A nanobody against a DM2 domain-containing protein

The nanobody covered a largely helical surface on a DM2 domain-containing protein from a candidate division WOR-3 bacterium, where methionines, leucines and tryptophans lay among positively charged lysines.

Target sequence: MPRGQALMNRTVKLTEAMQPVFGPGKTIKVRDINKKLWAYIKKHKLMSGEGPLMKRTIKLTPELQALMGKKVSVKVGEMMKLLWKYINANKLF

Starting nanobody: QVQLQESGGGLVQAGGSLRLSCAASGTTFIIFLMGWYRQAPGKEREFVAAILDEGYTSYADSVKGRFTISRDNAKNTVYLQMNSLKPEDTAVYYCAVELLLAARARLYEYWGQGTQVTVSS

Backbone model:
């Protein structure tokens, strides 16, 4: 049974729609997905709200909407779930 | 399942420092967020600090500049360095983690049992 660290070394395939957020490669390691996502969020100043991070709100750019659905914004917890739902639905992992 | 082991609480005089630790052990999950909450007697549990697996941090306004959260991903351990402690910081401090089970796109939230911090004047 793989440990969480071994899972972090596995790769995810990148669709063209993912590249504006995650970079121009064909794959990315699991460990780098969160790093790239949060760098994108910080760069574009998309997070708002106070208190627990999971309850804060992320504004969805058109690039994020391509992955997560046509919503103006979502909570951080929902954003994480929607990203992995997209990955799984497209058989990228 | 994940097990959380908190340590570092105790009694300290106002102006003093404590360092809390919380080690997460378990299998097959991505621990992407670790954090600290606190609850004083008769009050609601409140957010203190959180850190993402890539290092982004956030703090409650009441602790900014005094508390520092950090994380050792190799040990799956989160730390809370508490400086310039005040009697108002007296509470049970809880470690919390957010886990992602990637294959099911599901999040799980786990809480420690808490460690008492008491700041005397």
């Amino acid at each position: 049974m793989p440990r969480g660290q071994a899972l972090m070394n596995r790769t995810v395939k990148l669709t063209e729609a993912m590249q504006p957020v995650f970079g121009p490669g064909k794959t990315i390691k699991v460990r780098d997905i969160n790093k790239k996502l949060w760098a994108y969020i910080k760069k574009h100043k998309l997070m708002s709200g106070e208190g627990p991070l999971m309850k804060r709100t992320i504004k969805l750019t058109p690039e994020l909407q391509a992955l997560m659905g046509k919503k103006v914004s979502v909570k951080v917890g929902e954003m994480m779930k929607l990203l992995w739902k997209y990955i799984n639905a497209n058989k990228l992992f | 399942q994940v097990q959380l082991q908190e340590s570092g609480g105790g009694l300290v005089q106002a102006g003093g420092s404590l360092r809390l630790s919380c080690a997460a052990s378990g299998t097959t999950f991505i621990i992407f967020l670790m954090g600290w909450y606190r609850q004083a007697p008769g009050k609601e549990r409140e957010f203190v600090a959180a850190i993402l697996d890539e290092g982004y941090t956030s703090y409650a306004d009441s602790v900014k500049g005094r508390f520092t959260i950090s994380r050792d991903n190799a040990k799956n351990t989160v730390y809370l360095q508490m400086n310039s402690l005040k009697p108002e910081d007296t509470a049970v401090y809880y470690c919390a983690v957010e886990l992602l089970l990637a294959a099911r796109a599901r999040l799980y939230e786990y809480w420690g049992q808490g460690t008492q911090v008491t700041v005397s004047s």

All structures and outcomes here were predicted by computation, and none was tested by experiment. Residues are numbered sequentially along each chain, without an antibody scheme. Each trial made substitutions in the parent, the best nanobody up to that point.

1. The T28N variant was predicted to perform worse against the target than the parent. Binder T28, in CDR1, had only grazed target R3 and L7, and the asparagine variant could not be placed reliably. Such light contacts did not explain the loss.

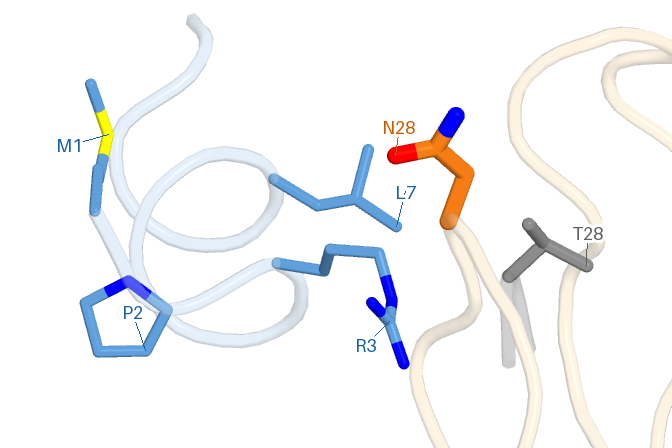
T28N near target R3 and L7, with the old side chain gray, the new one orange and target residues blue. Dashes in these pictures mark polar contacts in a single prediction; the description keeps to bonds found in a majority of the models.

2. Compared with the parent, E54I was expected to bind more weakly. In CDR2, the glutamate had rested against target K35 and W38. No dependable structure emerged for the variant, but a branched hydrocarbon may have been a poorer neighbour for the lysine than a carboxylate.

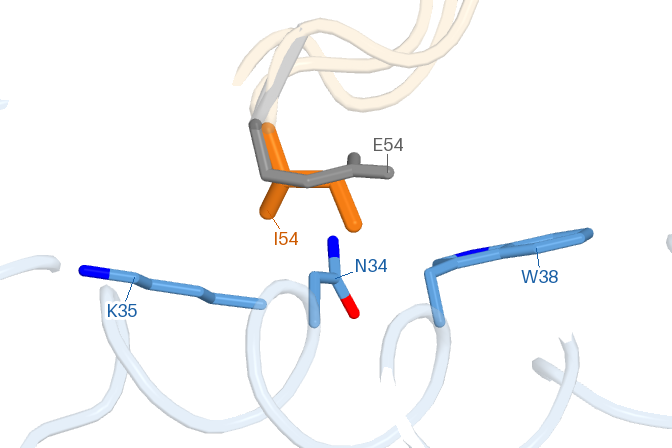
E54I laid onto the earlier design's pose, with target N34, K35 and W38.

3. With T28S+F32Y+E54D, the modelled complex weakened. Binder F32, in CDR1, had lain against target M54 and M80, a nonpolar setting that might disfavor an added hydroxyl. The shorter acid at 54 or the serine at 28 could equally have mattered, since the variant's placement was uncertain.

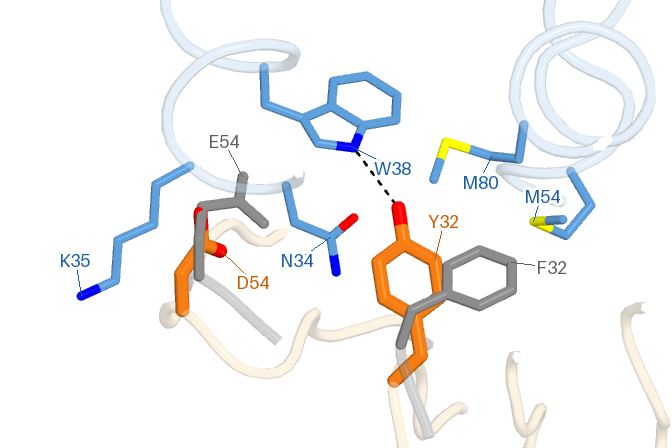
F32Y+E54D with target K35, W38, M54 and M80.

4. G55D was a predicted gain for binding. The CDR2 glycine had made no steady contact, whereas the aspartate met target K42 in a salt bridge, the likely source of the benefit. Binder L52, Y56 and L100 also gained contacts with target V76, I41 and M80, respectively. This variant replaced the starting design as parent.

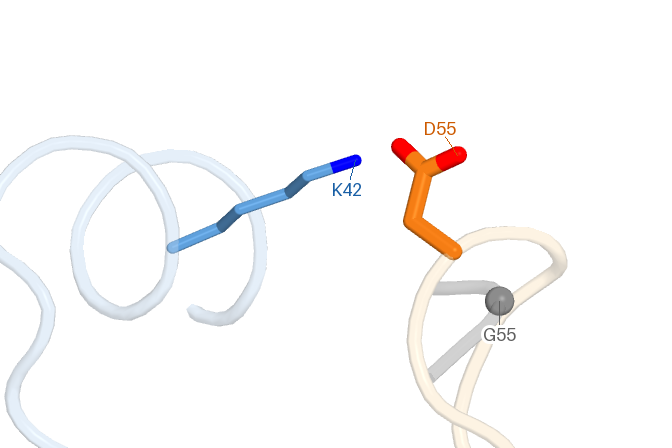
G55D and target K42, with the old binder laid onto the new pose.

5. Y56H was computed to perform far worse than the parent. The CDR2 tyrosine had nestled among target W38, I41, K42 and M47. Histidine, smaller and more polar, probably suited this mostly hydrophobic patch poorly, although its own contacts could not be established.

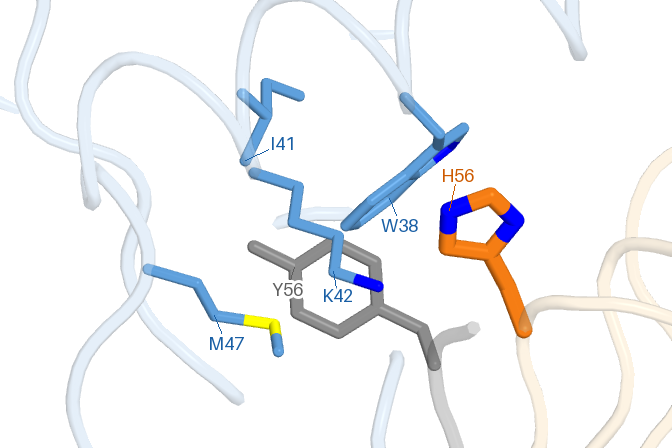
Y56H with target W38, I41, K42 and M47.

6. Relative to the parent, A102P+L107T was predicted to bind more tightly. In CDR3, proline kept the alanine's contact with target W84 and its backbone hydrogen bond to N88, and also reached L7 and F93. Threonine retained target K81 but gave up G77, while binder F32 gained target V76 and G77. The proline ring may have added nonpolar surface and stiffened the loop, but its share was not isolated. Both substitutions were kept.

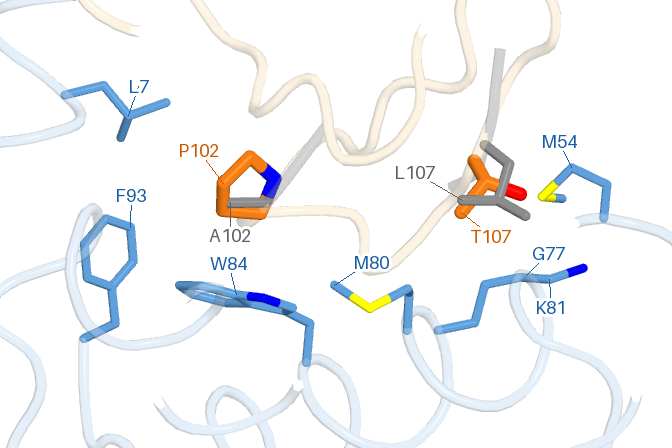
A102P+L107T with target L7, G77, K81, W84 and F93.

7. Owing to F29V+Y56P+L100F, the predicted complex weakened greatly. Binder F29 had only brushed target L7, but binder Y56 had covered the patch around target W38, and binder L100, in CDR3, had touched target M80 and W84. Losing the aromatic ring at 56 was a plausible cause, though the substitutions came together and yielded no trustworthy structure.

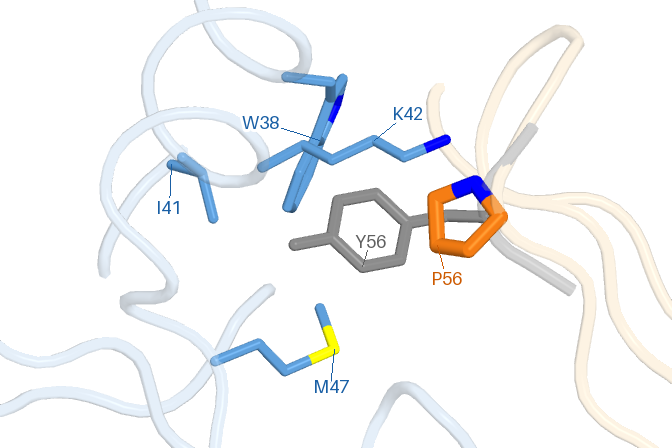
Y56P laid onto the earlier design's pose, with target W38, I41, K42 and M47.

8. F32N+L33I+A105P was a computed loss for binding. Binder F32 had spanned target M54, V76, G77 and M80, whereas the small, polar asparagine scarcely reached M80. Binder I33 preserved contacts with target L53 and M54, and binder P105 added target K81. Elsewhere, binder L100 exchanged target M80 for K81, and binder P102 lost target F93. The missing phenyl ring seemed the likeliest cause.

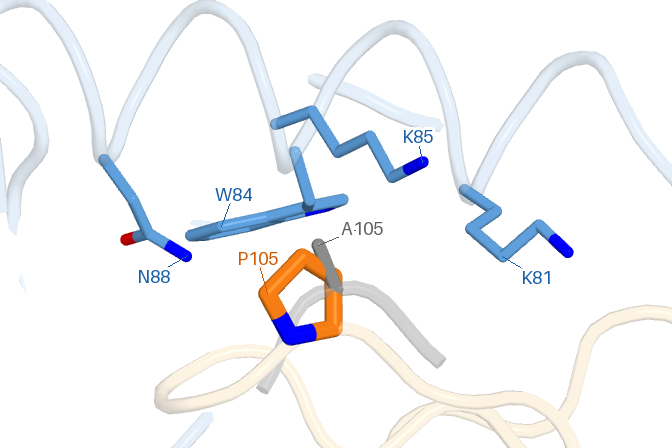
A105P with target K81, W84, K85 and N88.

9. Against the target, I31H+A105W was expected to fare far worse than the parent. Binder I31, in CDR1, had skimmed target N34, while binder A105, in CDR3, had sat against target W84 and K85. Tryptophan may have been too bulky for the alanine's place, but no reliable structure was available to show a clash.

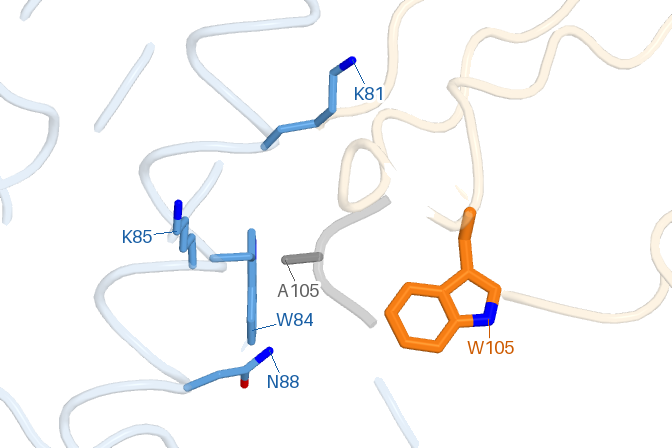
A105W laid onto the earlier design's pose, with target K81, W84, K85 and N88.

10. Set beside the parent, S58R+R106K bound far more weakly in the prediction. Binder S58, in CDR2, had contacted target L53, and binder R106 had only grazed target K81. The variant's position was unresolved, but a long, charged arginine may have fitted badly where serine had adjoined a leucine.

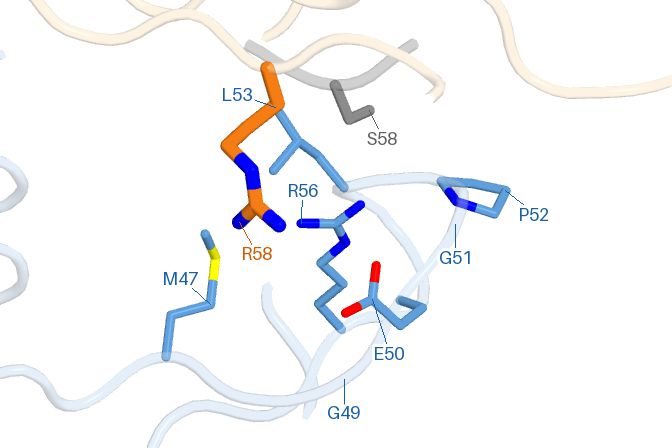
S58R with target G51, P52, L53 and R56.

11. Owing to Y56F, the modelled complex strengthened. Phenylalanine touched the same target residues as tyrosine (W38, I41, K42 and M47), so the contacts alone did not explain the gain. Removing the hydroxyl perhaps lowered the cost of shedding water on binding, consistent with the poor showing of histidine. Y56F was carried forward.

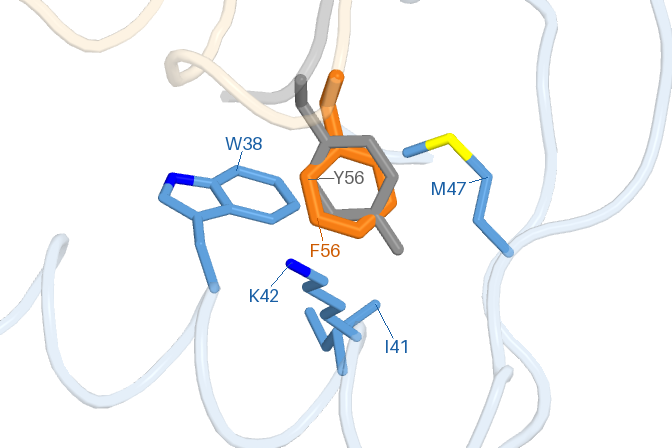
Y56F with target W38, I41, K42 and M47.

12. F56W+P102I was a large predicted loss for binding. Isoleucine preserved the proline's contacts, but tryptophan no longer met target W38. Binder D53 also lost that residue, and binder F32 and E98 parted from target M54. An oversized ring, a more flexible CDR3 or both may have loosened the fit.

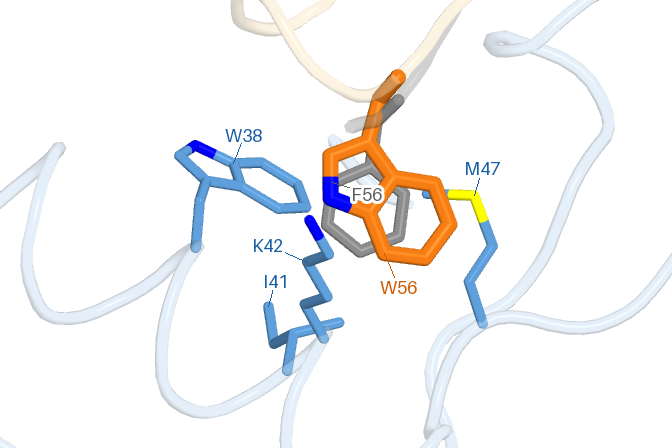
F56W with target W38, I41, K42 and M47.

13. The F29Q variant was predicted to perform worse than the parent. The CDR1 phenylalanine had lightly touched target L7 and M8, and glutamine brushed only L7. Binder D53 lost target W38, and binder S58 lost a hydrogen bond to the backbone of target G51. These distant effects suggested that the ring helped support the binding loops.

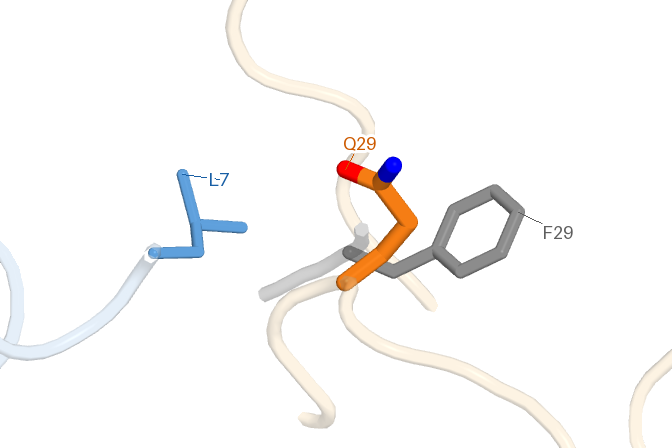
F29Q beside target L7.

14. Compared with the parent, L52I+E98D+E109R was expected to bind more tightly. In CDR2, I52 kept the leucine's contacts with target W38, L53 and V76. In CDR3, D98 stayed against target M54, which R109 now just reached. Binder F56 gained target L53, while binder D53 lost target W38. These modest changes singled out no cause, and all three substitutions entered the parent.

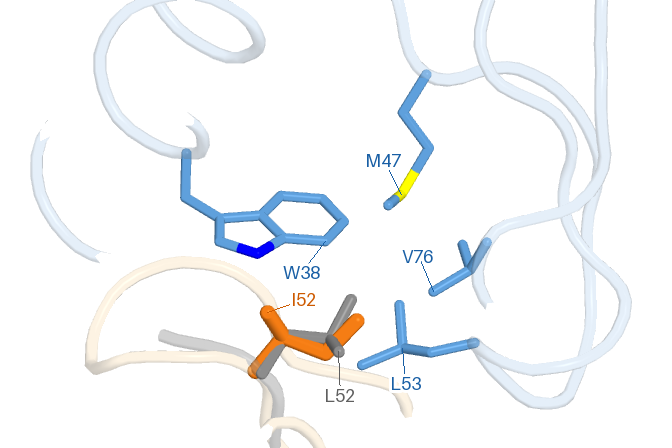
L52I with target W38, M47, L53 and V76.

15. With T28D+R104G+R106T, the computed complex strengthened. Binder positions 28 and 106 still only grazed target L7 and K81, respectively, and binder G104 now brushed target N88, while binder F56 lost target L53. Packing offered little explanation. Adding an acid and removing two CDR3 arginines may instead have suited the lysine-rich surface electrostatically. The set was retained.

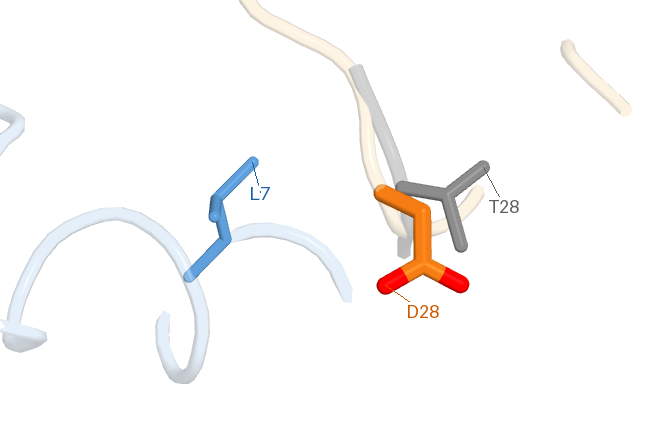
T28D beside target L7.

16. I31Y+F56M+L100I was a large loss for predicted binding. The nanobody shifted, and its Y31 lay against target K35, W38, A39 and K42, with a backbone hydrogen bond to N34. Binder V2, D28 and I100 gained target Q5, K35 and M80, respectively. However, binder M56 lacked the ring's contact with target I41, and binder I30 left target M8, V30 and W84. The new contacts apparently did not repay the lost hydrophobic packing.

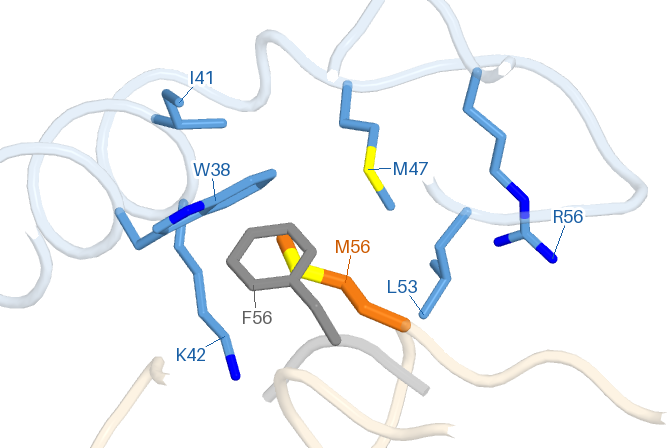
F56M with target W38, I41, K42 and M47.

The best design came from trial 15 and carried T28D+L52I+G55D+Y56F+E98D+A102P+R104G+R106T+L107T+E109R. Its interface was modelled with confidence, and it was predicted to bind far better than the starting nanobody.

Final nanobody: QVQLQESGGGLVQAGGSLRLSCAASGTDFIIFLMGWYRQAPGKEREFVAAIIDEDFTSYADSVKGRFTISRDNAKNTVYLQMNSLKPEDTAVYYCAVDLLLPAGATTYRYWGQGTQVTVSS

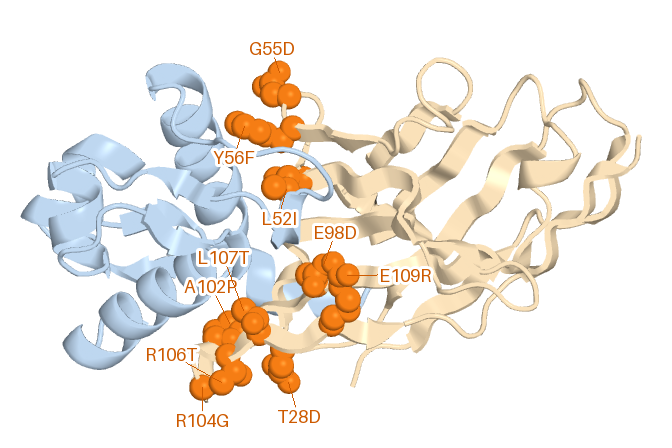
The final complex, with the target pale blue, the binder pale orange and side chains that differ from the start as orange spheres.

The predictions favored a broad hydrophobic interface shared among all three CDRs. Binder I30 covered target M8, V30 and W84, while binder F32, L33 and I52 gathered around target L53 and M54. At binder position 56, phenylalanine suited the patch around target W38 best of the residues tried, with an aspartate at 55 to pair with target K42. In CDR3, the favored arrangement set leucine at 100, proline at 102 and a small alanine at 105 against target W84. Less positive charge at the binder's rim may also have helped, although E109R belonged to an improved variant.

The predictions disfavored histidine at binder position 56, isoleucine at 54, glutamine at 29 and asparagine at 28, so even lightly touching residues mattered. On the weaker evidence of combined substitutions, they also argued against more polar residues at 32, bulky ones at 58 or 105, and proline, tryptophan or methionine at 56.